Substitutions in a minibinder against a phage head-tail connector protein

The binder covered a surface near the N-terminus of its target, a phage head-tail connector protein from Bacilli. There a helix, a loop and the start of another helix displayed a phenylalanine and two prolines among charged side chains. All structures and effects described here were computed rather than measured, with each outcome resting on a prediction model's assessment of the interface.

Target sequence: MAIQDRVFVRKPDIKPELLDELETTATDRIKLRLGVSTFPEELESIAVEVICAMHNKLYHEGIKTENVDTFSVAFVDDILKEYETDFARYLALKEKADNRNRGVLRFL

Starting binder, 79 residues: SPEEKARKALEEYERYIKRARRLVKRLGIKSPEERAEKFREFMKFYREKHRKELPPEVTEEIIDEMIEKAVEEVEREAQ

Backbone model:
Amino acid sequence: MAIQDRVFVRKPDIKPELLDELETTATDRIKLRLGVSTFPEELESIAVEVICAMHNKLYHEGIKTENVDTFSVAFVDDILKEYETDFARYLALKEKADNRNRGVLRFL
Amino acid sequence: SPEEKARKALEEYERYIKRARRLVKRLGIKSPEERAEKFREFMKFYREKHRKELPPEVTEEIIDEMIEKAVEEVEREAQ
Repeated sequence: MAIQDRVFVRKPDIKPELLDELETTATDRIKLRLGVSTFPEELESIAVEVICAMHNKLYHEGIKTENVDTFSVAFVDDILKEYETDFARYLALKEKADNRNRGVLRFL
Repeated sequence: SPEEKARKALEEYERYIKRARRLVKRLGIKSPEERAEKFREFMKFYREKHRKELPPEVTEEIIDEMIEKAVEEVEREAQ
């Protein structure tokens, strides 16, 4: 998987099970934020950054890996705040493309 | 159960080994000896970092055998 391999390059000591959990949590929260059912390829680099930030925060705060199932939504959403401009830009571009397909009328 | 904990720990170790092999392959190291050395560096860091988390049934000898088997593959693989 491209996302997990990219995280592994940055965090070569990450346990595989923890990486599975962090990827699932990060991509699920981003998909909910965007209202999509499939994770957009354009945002894979952001997912990698978010997963790495989550991993850093776990070890900075001394959270044991067996407790990752109890990640709070607030924890992940705090990290996602730094990417709100990118999310908003993605949604605006998507809406623009959808409007072109619907033949939106132009007034002179 | 102790048997299930040991099985899961070995499975996780094997998943890590596969990822470390993939990373070494991506580095494009042409010398089999240098590839093996780099792979051993990854395994040393992971092993030291997570040693305390292993159940006692997963002995150092078992891990040594897993690593040496994987080193043979790393030495054989062309990039």

The binder's first helix lay against target Phe8 and Pro16, while its second ran along the target loop from Pro12 to Lys15. Each design was made from the running best, initially this starting sequence.

The first design carried His50Glu, and predicted binding was weaker. The histidine had hydrogen-bonded to the backbone of target Asp13 and rested against Lys15. The variant could not be placed reliably, but a carboxylate would probably lose that bond and repel Asp13. The starting sequence was kept.

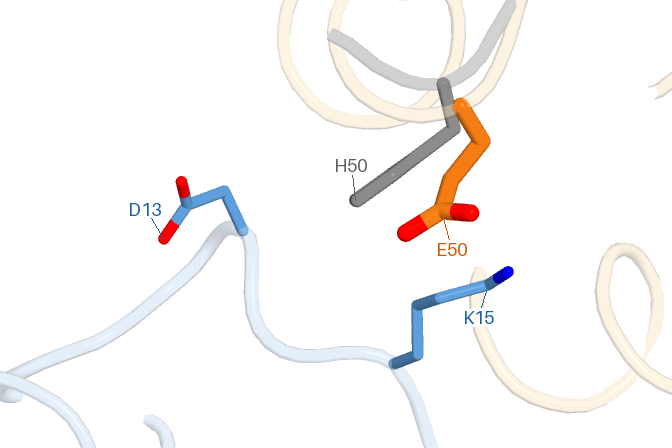
His50Glu overlaid on the earlier pose, with the old side chain in gray, the new one in orange, and target Asp13 and Lys15 in blue. In every panel, a dashed line is a polar contact in that particular model; a bond that most other predictions lack is treated as absent in the text.

Arg19Leu with Phe45Ile brought a large predicted gain. Binder Arg19 had touched target Phe8, hydrogen-bonded to Gln4 and formed a salt bridge with Asp20, whereas leucine lay against Pro16. Binder Phe45 had made no consistent contact, but isoleucine reached target Pro12 and Asp13. Better nonpolar packing around the prolines may explain the gain, though neither substitution could be credited alone. This design became the running best.

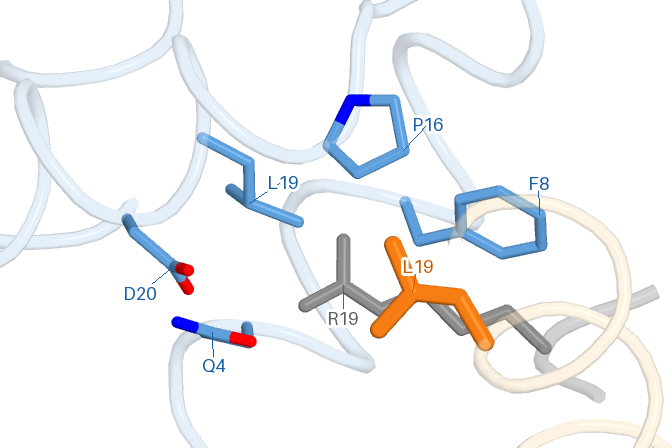
Arg19Leu with target Gln4, Phe8, Pro16, Leu19 and Asp20.

Next came Arg15Ala and Leu23Ala, which together strengthened predicted binding. At position 15, alanine kept contact with target Pro16 but gave up Glu17 and a salt bridge to Asp20. At position 23, it kept target Phe8 and lost Val9. Meanwhile, binder Leu19 reached the target's own Leu19, and binder Arg22 settled against target Asp5. Smaller side chains may have let the helix sit more snugly. Both alanines were carried forward.

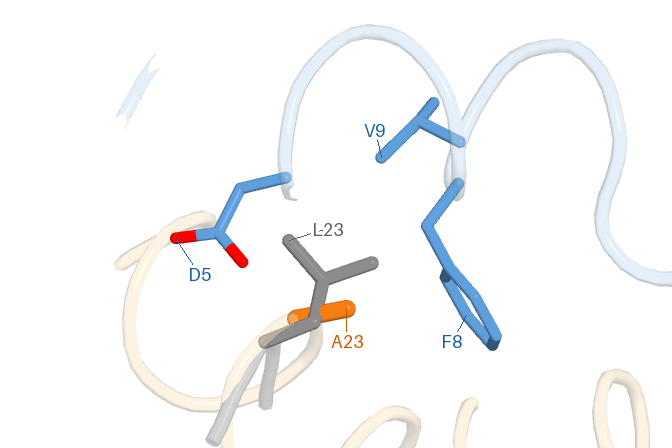
Leu23Ala with target Asp5, Phe8 and Val9.

Leu19Glu caused a large predicted loss and was discarded. The leucine had occupied a hydrophobic patch formed by target Phe8, Pro16 and Leu19. No dependable pose emerged for the variant, but burying a carboxylate there, near acidic Asp20, would probably cost it its surrounding water with little in return.

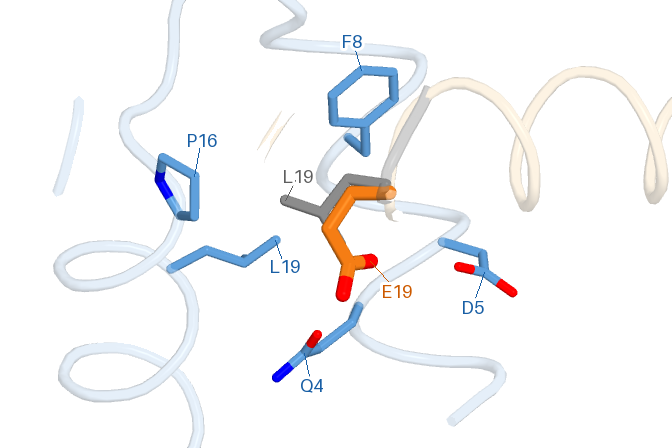
Leu19Glu overlaid on the earlier pose, with target Gln4, Asp5, Phe8, Pro16 and Leu19.

With Leu19Val, predicted binding was essentially unchanged. The shorter valine retained target Phe8 but no longer reached Pro16 or Leu19. Elsewhere, binder Glu12 picked up target Pro16, and binder Arg26 lost its salt bridge to target Asp5. The patch apparently tolerated a smaller nonpolar residue, but the running best kept leucine.

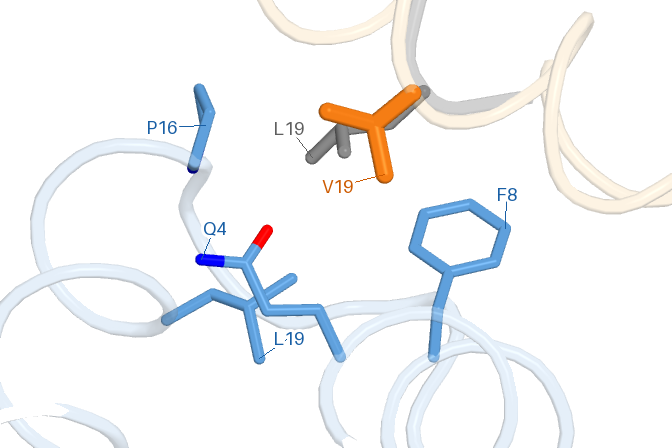
Leu19Val with target Gln4, Phe8, Pro16 and Leu19.

Combining Ile45Arg and His50Leu weakened predicted binding. Arginine traded the isoleucine's packing against target Pro12 and Asp13 for a salt bridge with Asp13. Leucine, whose side chain cannot hydrogen-bond, lost the histidine's link to the Asp13 backbone and only grazed target Lys15. The new charge pair seemingly could not make up for a looser fit along the loop, and neither substitution was kept.

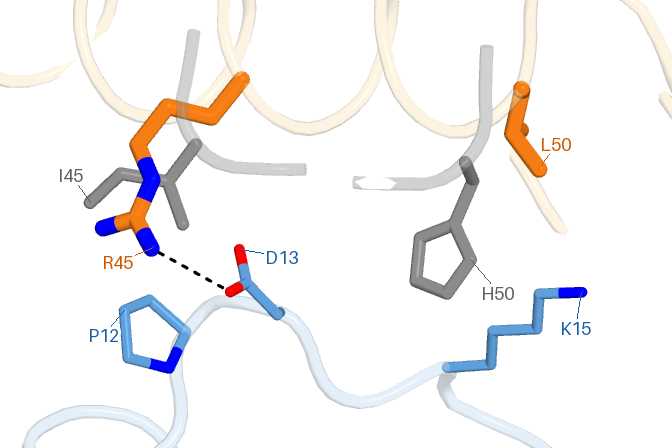
Ile45Arg and His50Leu with target Pro12, Asp13 and Lys15.

The design with Leu19Arg and His50Tyr showed a large predicted loss and was set aside. Arginine still covered the hydrophobic patch and added polar bonds to target Gln4 and Asp20. Tyrosine preserved the histidine's contacts and also hydrogen-bonded to target Tyr59. Although binder Arg22 lost a hydrogen bond to target Gln4, the contacts did not explain so large a drop.

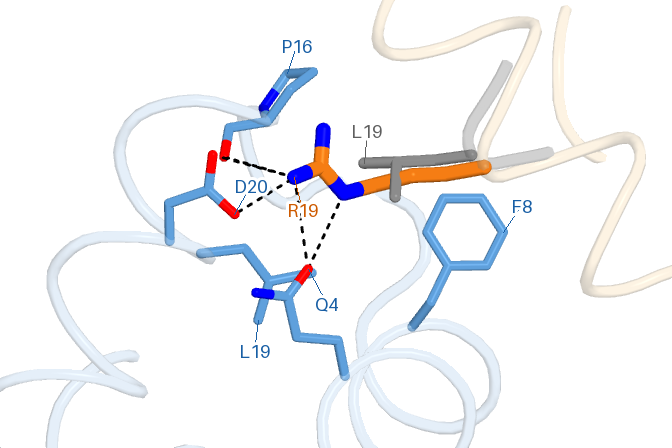
Leu19Arg with target Gln4, Phe8, Pro16, Leu19 and Asp20.

Arg26Trp together with Tyr46Asp made predicted binding much weaker. Binder Arg26 had formed a salt bridge with target Asp5, and binder Tyr46 had lain across target Asp13 and Lys15. The variant's placement was uncertain. Losing the charge pair, adding a bulky ring or putting an acid beside Asp13 could each have contributed. The running best stood.

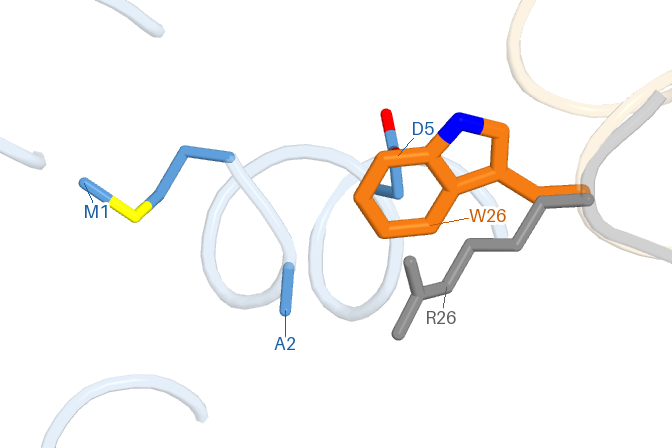
Arg26Trp overlaid on the earlier pose, with target Met1, Ala2 and Asp5.

Pairing Leu19Arg with Tyr46Phe left predicted binding about the same. Arginine touched target Phe8 and Pro16 and paired with Asp20, while phenylalanine left target Asp13 to lie along Ile14, Lys15 and Pro16. Either arginine cost little at position 19 or phenylalanine offset its cost, so the earlier loss with His50Tyr could not simply be blamed on arginine. This pair was not adopted.

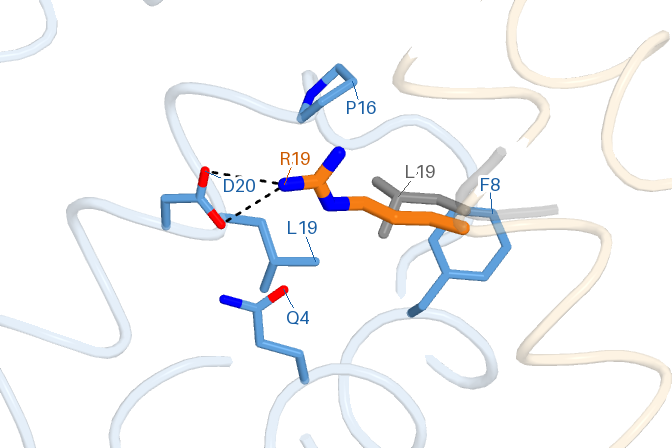
Leu19Arg beside target Gln4, Phe8, Pro16, Leu19 and Asp20.

Ala15Val and His50Asn produced a predicted loss. Valine touched target Pro16 as alanine had, but asparagine lost the backbone hydrogen bond to target Asp13 and scarcely reached Lys15. Though polar, asparagine may have been too short. Binder Arg26 also lost its salt bridge to target Asp5, and the two substitutions' effects could not be separated. Both were dropped.

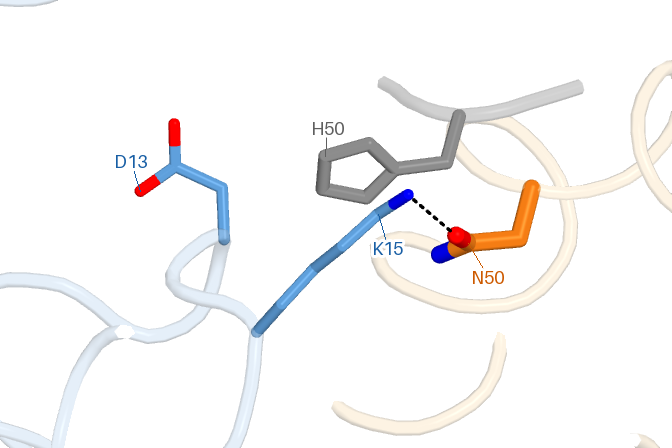
His50Asn with target Asp13 and Lys15.

On its own, Glu12Leu gave weaker predicted binding. Glutamate had rested against target Lys15, whereas leucine contacted Glu17 instead. An acid near that lysine may have supplied useful attraction even without a salt bridge. The running best retained Glu12.

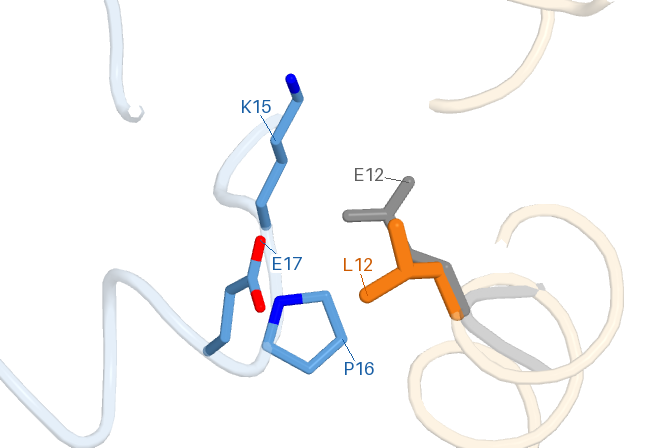
Glu12Leu with target Lys15, Pro16 and Glu17.

Tyr16Val yielded a predicted gain. Valine kept the tyrosine's packing against target Phe8 and Pro16 but gave up Pro12, including a hydrogen bond to its backbone. Farther along the helix, binder Leu27 reached target Val9, binder Ala23 left target Phe8, and binder Arg26 lost its salt bridge to target Asp5 and lay against Arg6. Removing the large ring may have let the helix settle enough to outweigh the lost bonds. This design became the running best.

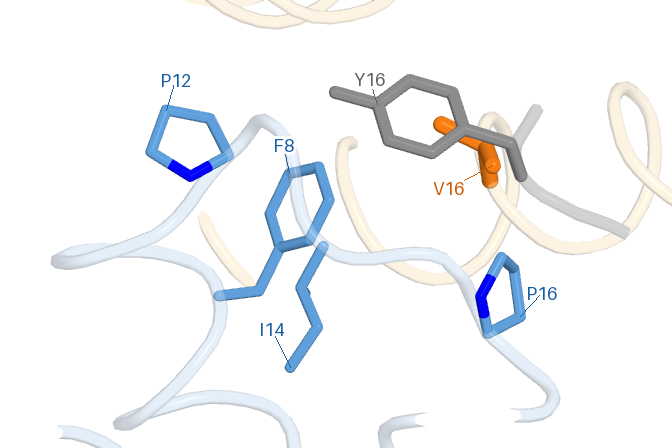
Tyr16Val with target Phe8, Pro12, Ile14 and Pro16.

With Arg22Tyr and Ile45Tyr, predicted binding was far weaker. Binder Arg22 had formed a salt bridge with target Asp5, and binder Ile45 had sat against target Pro12. The model gave no trustworthy arrangement for the variant, so lost charge pairing and crowding at the loop remained only possibilities. Neither tyrosine was retained.

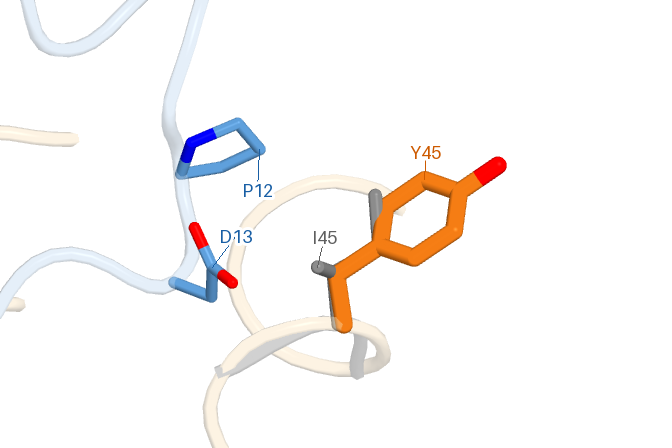
Ile45Tyr overlaid on the earlier pose, with target Pro12 and Asp13.

Arg22Phe plus Arg26Met led to a large predicted loss, leaving the running best unchanged. This design also lacked a reliable pose. Removing binder Arg26 might have eased repulsion from target Arg6, but the pair stripped away positive charge near target Asp5, including its salt-bridge partner.

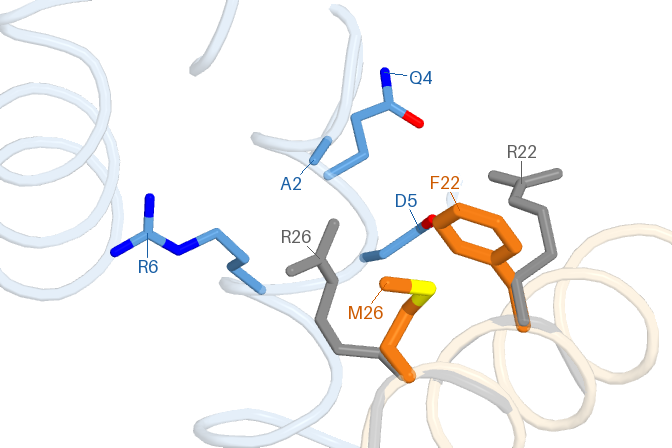
Arg22Phe and Arg26Met overlaid on the earlier pose, with target Ala2, Gln4, Asp5 and Arg6.

Arg22Trp alone weakened predicted binding greatly and was not kept. No convincing complex was modelled, but tryptophan could not have reproduced the salt bridge to target Asp5. Because this substitution was isolated, it suggested that exchanging Arg22 for an aromatic residue could also account for much of the preceding two losses.

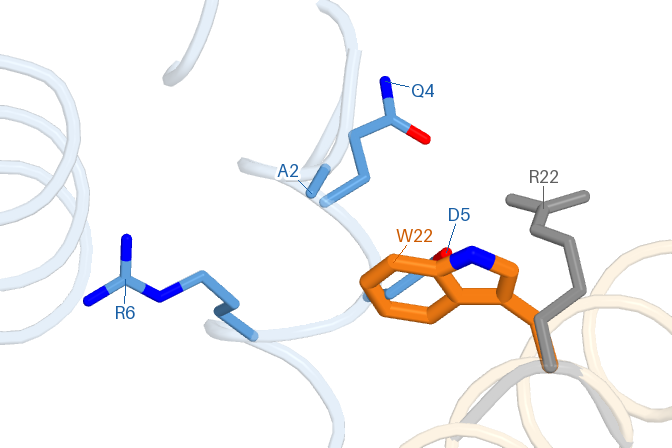
Arg22Trp overlaid on the earlier pose, with target Ala2, Gln4, Asp5 and Arg6.

Glu12Arg with Ile45Leu resulted in a predicted loss. Arginine kept contact with target Pro16 and gained a salt bridge to Glu17, but brought positive charge close to Lys15. Leucine touched target Pro12 as isoleucine had, while binder Tyr46 lost contact with target Pro16. Repulsion from Lys15 would fit the Glu12Leu result, although the altered shape at position 45 may also have mattered. Neither substitution was carried forward.

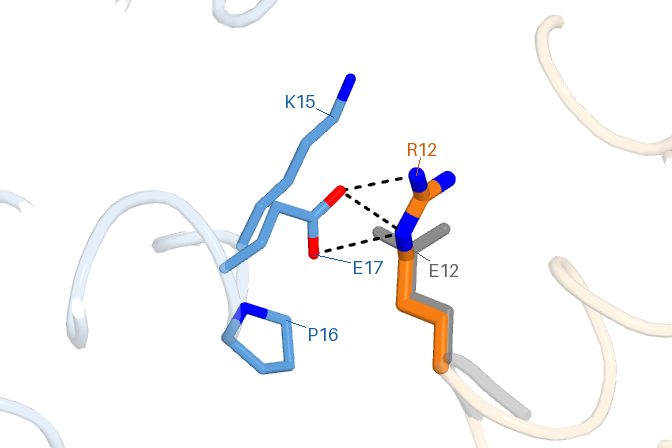
Glu12Arg with target Lys15, Pro16 and Glu17.

The best design overall combined Arg15Ala, Tyr16Val, Arg19Leu, Leu23Ala and Phe45Ile, and its predicted binding was much stronger than that of the starting binder, with a confidently modelled interface.

Final sequence: SPEEKARKALEEYEAVIKLARRAVKRLGIKSPEERAEKFREFMKIYREKHRKELPPEVTEEIIDEMIEKAVEEVEREAQ

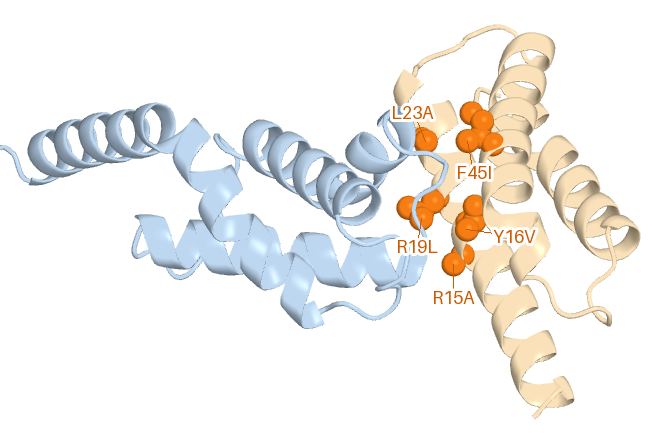
The whole final complex, with the target in pale blue, the binder in pale orange and side chains that differ from the start as orange spheres.

Against this target, the predictions favored compact nonpolar side chains on the binder's first helix, covering target Phe8 and Pro16: valine at 16, leucine or valine at 19, and alanines at 15 and 23, which were tested as a pair. Glutamate at 19 was strongly disfavored, while arginine there gave mixed results. Flanking this patch, they favored binder Arg22 opposite target Asp5, where aromatic replacements fared badly, and glutamate over leucine or, less certainly, arginine at binder position 12.

On the second helix, the favored design held the target loop with binder Phe42, Ile45 and an aromatic residue at 46, supported by Lys49 against target Asp13 and Glu53 paired with target Lys15. Binder His50 hydrogen-bonded to the loop's backbone, and every design that replaced it had weaker predicted binding, although only glutamate was tested alone. Designs that put an acid at binder position 46 or 50, beside target Asp13, also fared poorly. Overall, the predictions appeared to favor close fit and a few well-placed polar groups over simply adding hydrogen bonds and salt bridges.